Client: The target is excisionase from Enterobacteriaceae, and the binder is an 83-residue minibinder.

Target sequence: MSQVIFNEEWVVEARLAERTGLTEGQIKNYRLKLWVEGIHFKRITSEGETDKAKGLLWYNYPKINQLVQEI

Starting design: SKSLSEIWDEFINAIKNGDTRAIIRTIEELAEQIKEAEEEGEDEDEIESKKRLLILLAMIVYRKVPSPELIEFLKRVIKEVFQ

Backbone model:
């Protein structure tokens, strides 16, 4: 059981692609079709706040891995 | 009320433990949050995120624990949320 391990490792798209082997287009498709904002990704503004309409996309790599394990 | 991330963590634990009652309670919690969000006029993007999570949880149940009890429960919840 790894439920006591931190489930947070936020990475930008380039790092996610490197760690997963996914292309930019594949990451976009998963973000639009499968992944859930607030769980698997979020947008963070340059001021350090989450912003659902603006900001740079960050991905929660452990949460994405959890999803892969359950599908 | 619980965040979507907390709902996700509870659901993943319930799946791992094979805890049918916890699966049902977690999905009911999310369904109720969607109903309340629609009634209170919350932001459409927030409501959409909750609905996407509900569909994802349902997909996981169908793949991992497709018992007749859970399938019938999911049919009712999806019908109520999506009309």
């Amino acid at each position: 059981m790894s439920q006591v391990i931190f489930n947070e490792e936020w990475v930008v798209e380039a790092r996610l692609a490197e760690r997963t082997g996914l292309t930019e287009g594949q990451i976009k498709n998963y973000r639009l079709k499968l992944w859930v904002e607030g769980i698997h990704f979020k947008r963070i503004t340059s001021e350090g706040e989450t912003d659902k309409a603006k900001g740079l996309l960050w991905y929660n790599y452990p949460k994405i891995n959890q999803l892969v394990q359950e599908i | 009320s619980k965040s979507l991330s907390e709902i996700w963590d509870e659901f993943i634990n319930a799946i791992k433990n094979g805890d049918t009652r916890a699966i049902i309670r977690t999905i009911e919690e999310l369904a109720e949050q969607i109903k309340e969000a629609e009634e209170e006029g919350e932001d459409e993007d927030e409501i959409e995120s909750k609905k996407r999570l509900l569909i994802l949880l349902a997909m996981i149940v169908y793949r991992k624990v497709p018992s007749p009890e859970l399938i019938e429960f999911l049919k009712r919840v999806i019908k109520e949320v999506f009309q």

How does this design sit on the target?

Consultant: Every structure and outcome here is a computational prediction, with no assay behind it. The binder uses helices 1 and 3. On helix 1, W8 nestles among target I39, H40, K63, Q66 and L67, hydrogen bonding to that glutamine. L4 rests on target I39, D9 forms a salt bridge with target K63, and I12 meets target E70.

On helix 3, L53 covers target V36 and I39, and L56 touches target L67. R52 hydrogen bonds to the target backbone at R31, L32 and W35, while E46 pairs with target K52. I60 and K64 lie against target E70, the lysine forming a salt bridge, and R63 leans on target I71.

Client: What happens with K16→R/K64→I in the binder?

Consultant: It gives a predicted loss. K16, on helix 1, only grazes target E70, whereas K64 pairs with its charge, which isoleucine cannot do. That may be the cost, but the variant has no reliable placement from which to read new contacts.

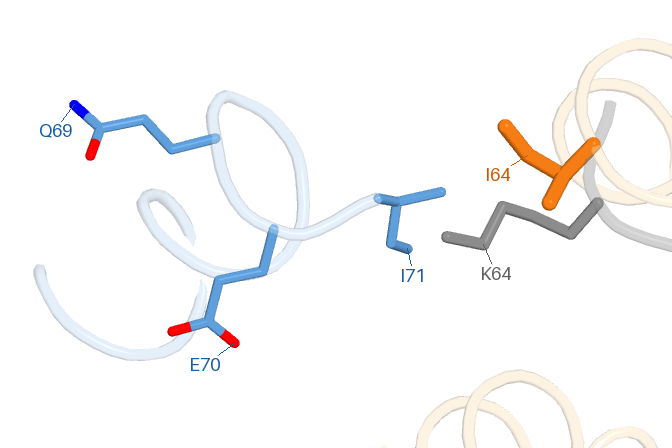
K64→I beside target Q69, E70 and I71, with the old side chain gray, the new one orange and target residues blue. Here and below, any dashes link polar atoms that lie close in one sampled model; some don't hold up in repeat predictions, and the text doesn't count them.

Client: And N13→D/L53→V?

Consultant: The modelled interface deteriorates sharply, leaving the binder's position uncertain. N13, on helix 1, has no lasting target contact, but L53 covers hydrophobic target V36 and I39. The shorter valine may not span that patch.

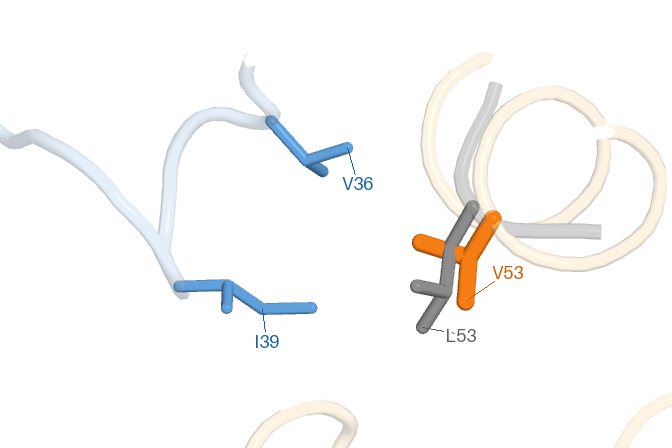
L53→V with target V36 and I39.

Client: How does W8→Q/K64→F fare?

Consultant: This is a predicted loss, without a dependable pose. Glutamine lacks the broad ring that lies between target I39 and L67, and phenylalanine has no charge to offer target E70. Either replacement could be responsible.

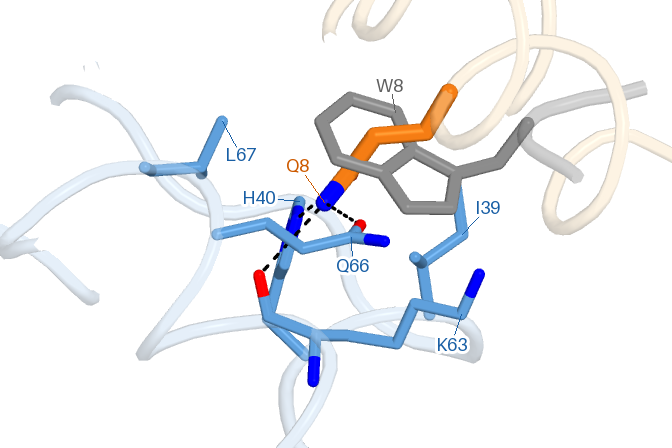
W8→Q among target I39, H40, K63, Q66 and L67.

Client: What about R52→N/K64→F?

Consultant: A large predicted loss follows, and the docking is unresolved. Asparagine is probably too short to reach the target backbone as R52 does, and the salt bridge to target E70 is again given up.

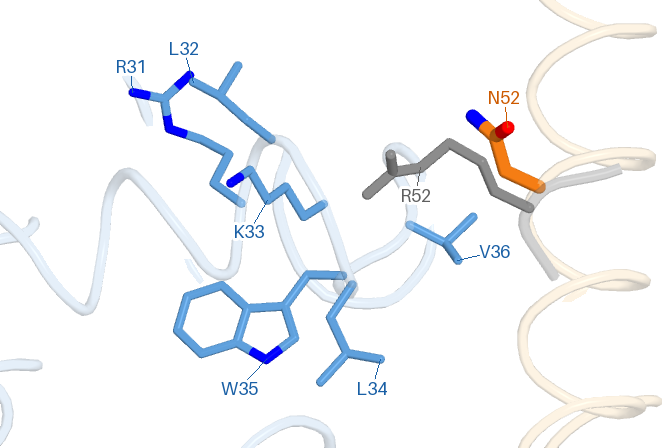
R52→N beside target residues R31 through V36.

Client: What does S5→A/K64→Y do?

Consultant: The modelled interface deteriorates badly. S5, on helix 1, only brushes target G38, I39 and K63, so exchanging the lysine at target E70 for a bulky neutral ring is a plausible cause. With no trustworthy pose, that remains an inference.

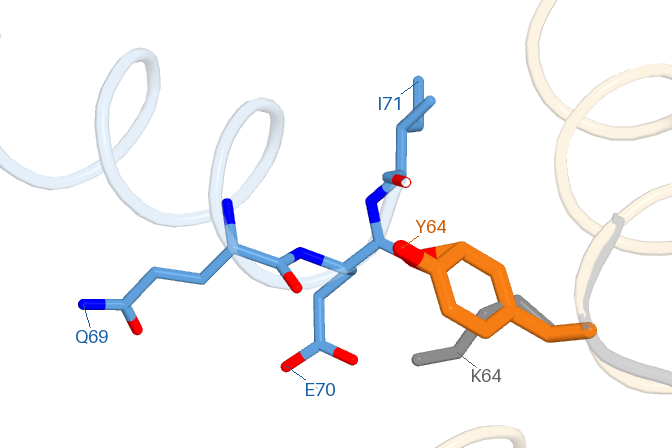
K64→Y near target Q69, E70 and I71.

Client: And L53→I/I60→H?

Consultant: The predicted loss is large, with no settled placement. Isoleucine branches closer to the backbone than leucine, which may spoil the fit on target V36 and I39. Histidine also puts a polar ring where I60 lies against target E70.

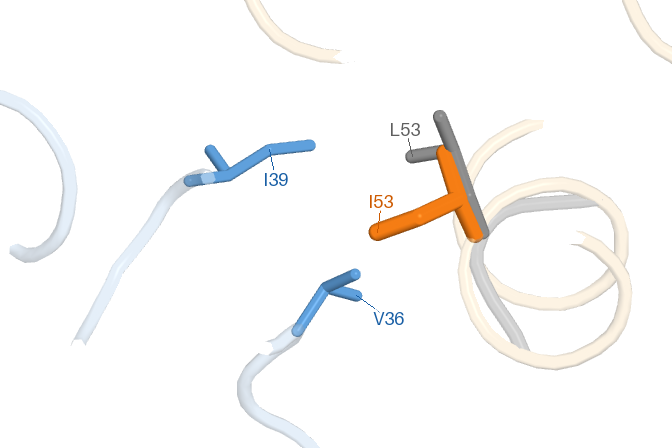
L53→I, laid onto the parent's pose, with target V36 and I39.

Client: What comes of I60→Y/K64→R?

Consultant: The modelled interface deteriorates. Y60 adds hydrogen bonds to target E70 and contact with target I71, and binder D43 pairs with target K52. However, R64 bonds to the backbone of target E70 in place of the salt bridge, and W8 stops packing against target Q66. Those losses may outweigh the additions.

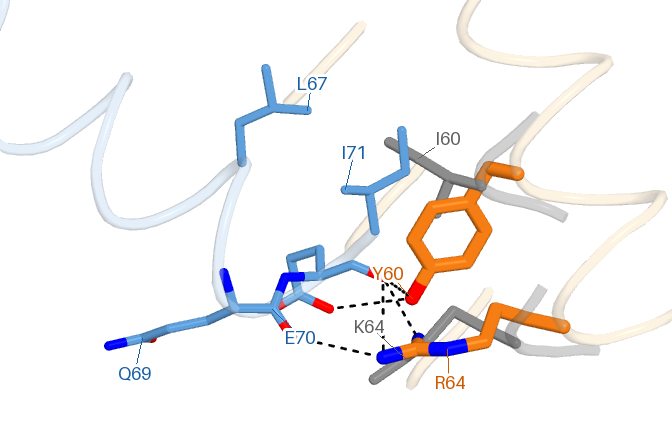
I60→Y/K64→R with target L67, Q69, E70 and I71.

Client: How about W8→L/L56→Y?

Consultant: It brings a heavy predicted loss, and the binder cannot be placed with confidence. Leucine probably fills less of the tryptophan's space, while tyrosine may crowd the spot where L56 meets target L67.

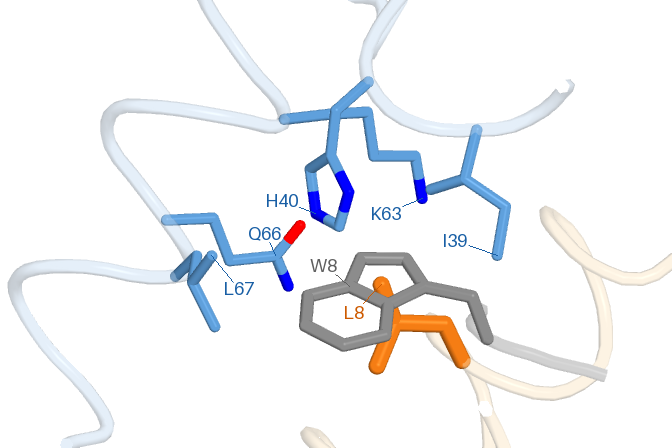
W8→L among target I39, H40, K63, Q66 and L67.

Client: And I12→L/R52→K?

Consultant: The modelled interface improves, and this variant becomes the parent. L12 keeps the contact with target E70 and also reaches target Q66, which W8 no longer packs against. Binder K52 retains backbone hydrogen bonds to target R31 and W35, drops the one to L32, and touches L34 as well as K33. The credit cannot be divided between the replacements.

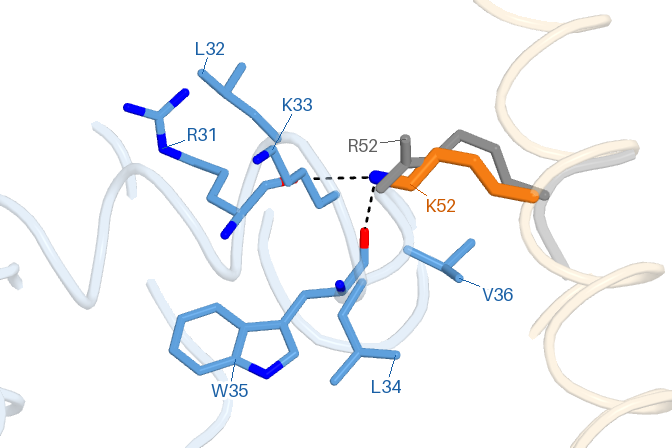
R52→K beside target residues R31 through V36.

Client: What happens with D9→P/L12→M?

Consultant: There is a large predicted loss and no reliable pose. Proline removes the salt bridge to target K63 and may distort helix 1. Methionine's fit against target Q66 and E70 cannot be judged separately.

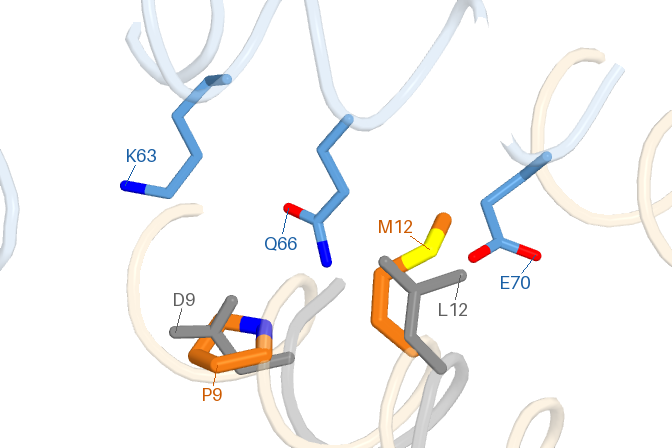
D9→P/L12→M with target K63, Q66 and E70.

Client: What about L56→E/K64→E?

Consultant: The modelled interface deteriorates severely. No clear docking emerges, but chemistry suggests why: one glutamate would put a charge against hydrophobic target L67, and the other would turn attraction to target E70 into repulsion.

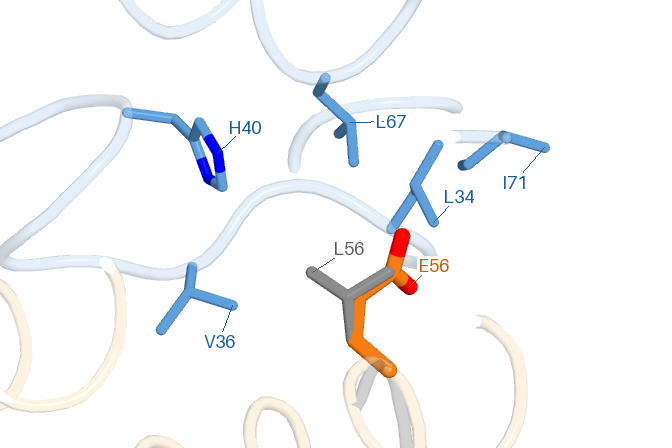
L56→E, laid onto the parent's pose, with target L34, V36, H40, L67 and I71.

Client: How does L4→M/I60→R fare?

Consultant: The result is a steep predicted loss, with the pose in doubt. In the parent, L4 sits on target I39 and I60 only skims target E70. Longer, more flexible side chains may fit poorly there, though these contacts do not explain so large an effect.

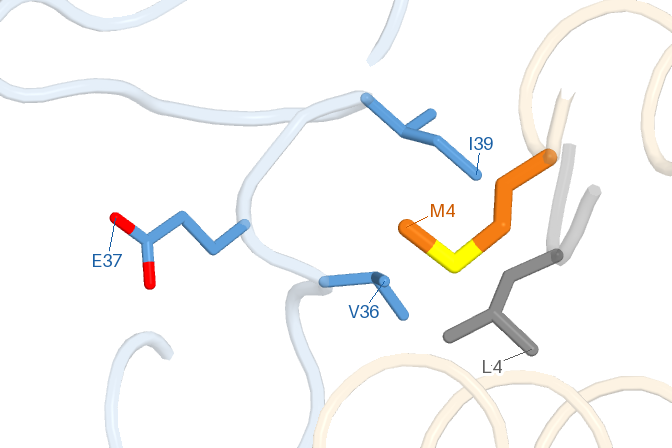
L4→M near target V36, E37 and I39.

Client: And L4→T/L56→V?

Consultant: The modelled interface deteriorates greatly. T4 hardly reaches target I39, and V56 merely brushes target L34, V36 and L67. W8 gains contact with target H40, and binder S49 bonds to the backbone of target E37, but this apparently cannot make up for the thinner hydrophobic packing.

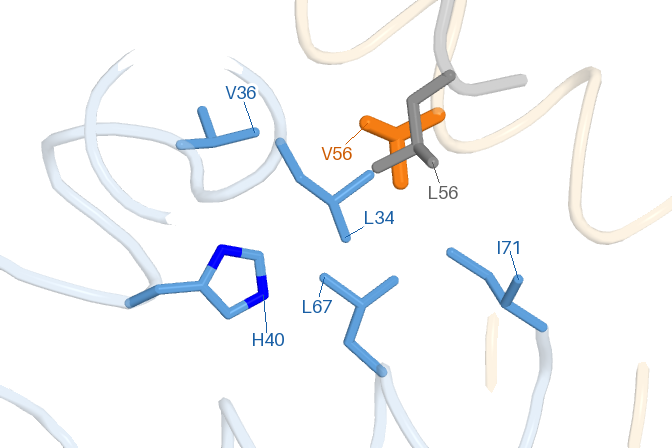
L56→V with target L34, V36, H40, L67 and I71.

Client: What does L12→D/R63→P do?

Consultant: It produces a large predicted loss. D12 hydrogen bonds to target Q66 but brings a negative charge close to target E70. P63 loses the arginine's packing and backbone hydrogen bond with target I71, and may disturb helix 3. Although W8 gains contact with target Q66 and E70, K64 trades its salt bridge for a backbone hydrogen bond.

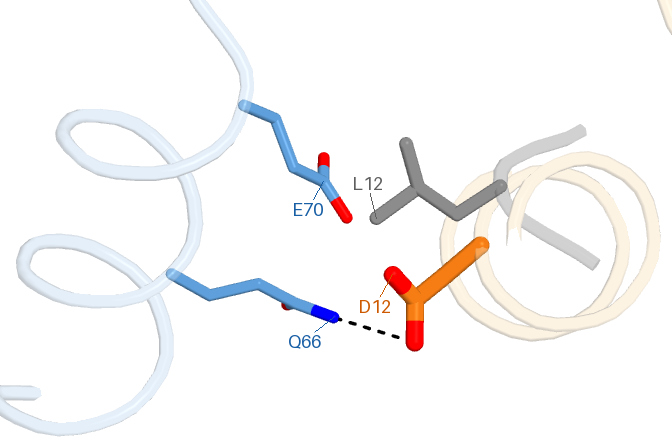
L12→D beside target Q66 and E70.

Client: How about E46→K/K52→R?

Consultant: The modelled interface is essentially unchanged, so the parent stays. E46 has no persistent contact in this parent, and K46 just grazes target D51. R52 bonds to the backbone of target R31 and L32 and touches V36, while binder L56 picks up target I71. Either long, positive side chain seems workable at binder position 52.

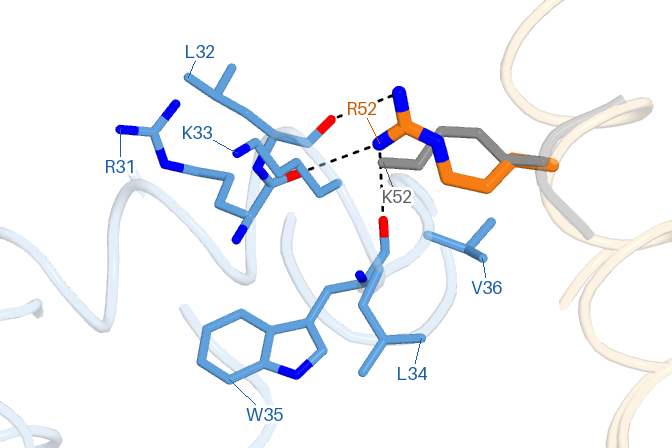
K52→R beside target residues R31 through V36.

Client: What comes of D45→R/L56→I?

Consultant: A predicted gain makes this variant the parent. On helix 3, D45 has no regular partner, whereas R45 forms a salt bridge with target E37, despite the like charge of target R43 nearby. I56 keeps target L67 and adds L34, and W8 gains packing against target Q66 and E70. Both charge pairing and broader hydrophobic cover may contribute.

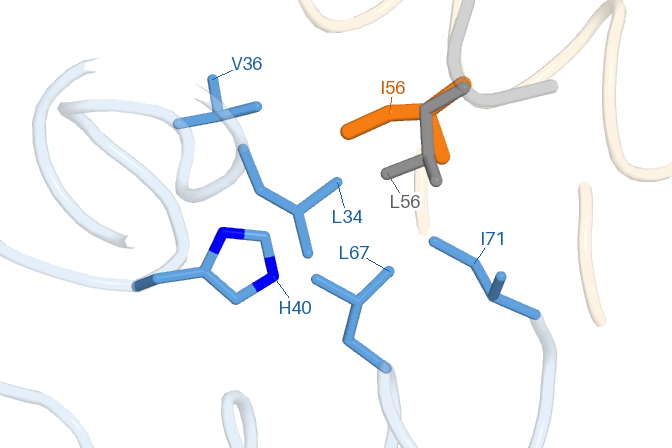
L56→I with target L34, V36, H40, L67 and I71.

Client: And I55→R/M59→R?

Consultant: The modelled interface improves, and both helix 3 replacements are carried forward. The contacts do not explain it. Position 55 has no stable target contact before or after, R59 touches target I71 more lightly than M59 does, and W8 loses its packing against target E70.

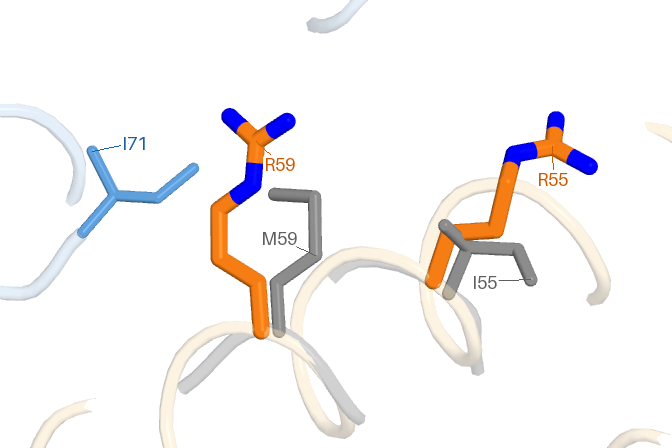
I55→R/M59→R with target I71.

Client: What happens with D9→S/L53→V?

Consultant: The predicted loss is large. S9 gives up the salt bridge to target K63, and V53 keeps target V36 but loses I39. Binder K52 gains contact with target V36, and R45 is no longer close to target R43, but these changes seem too little to compensate.

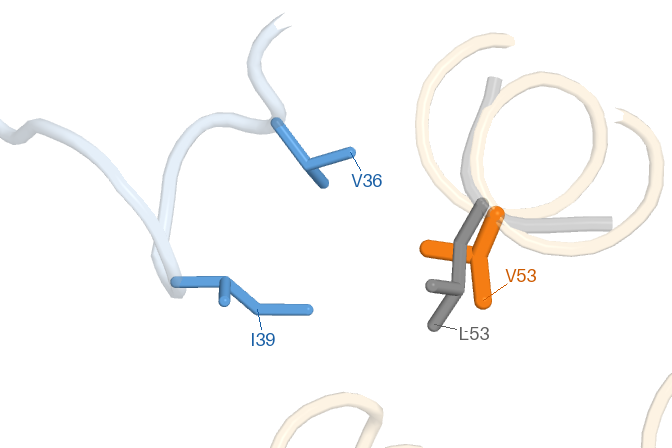
L53→V with target V36 and I39.

Client: Which design is best overall?

Consultant: The one carrying I12→L/D45→R/R52→K/I55→R/L56→I/M59→R. It shows a large predicted gain over the start, and its interface is modelled with confidence.

Final design: SKSLSEIWDEFLNAIKNGDTRAIIRTIEELAEQIKEAEEEGEDEREIESKKKLLRILARIVYRKVPSPELIEFLKRVIKEVFQ

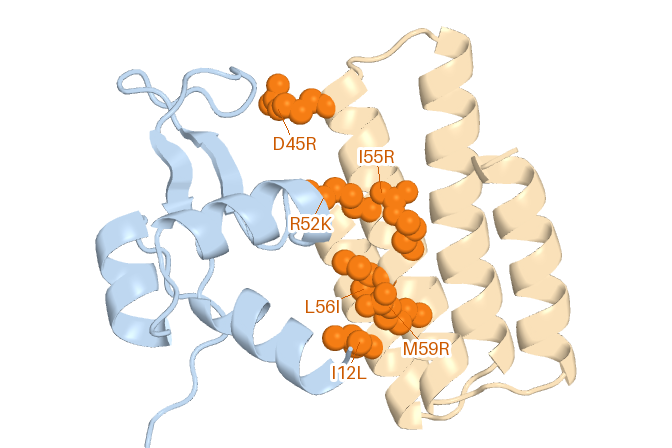
The whole final complex, with the target pale blue, the binder pale orange and side chains that differ from the start as orange spheres.

Client: So what does this target want from a binder?

Consultant: Replacements come in pairs throughout, so preferences at single positions are inferences. The predictions favor a hydrophobic centre: L4 on target I39, the broad W8 ring across target I39, K63, Q66 and L67, L53 spanning target V36 and I39, and I56 on target L34 and L67. Aliphatic L12 and I60 flank target E70.

Around that centre, they favor complementary charges, with D9 facing target K63, R45 facing target E37, and K64 facing target E70. Lysine or arginine at binder position 52 supplies hydrogen bonds to the target backbone around R31, and R63 does so at target E70 and I71. Arginines at 55 and 59 are favored together, for no evident reason.

The predictions argue against shrinking the side chains at binder positions 4, 8, 53 and 56, and against assuming that a similar hydrophobic shape will serve at 4 or 53. They also disfavor rings or arginine at 60, proline in the contacting helices, acidic residues facing target L67 or E70, and giving up the salt bridges made by D9 and K64.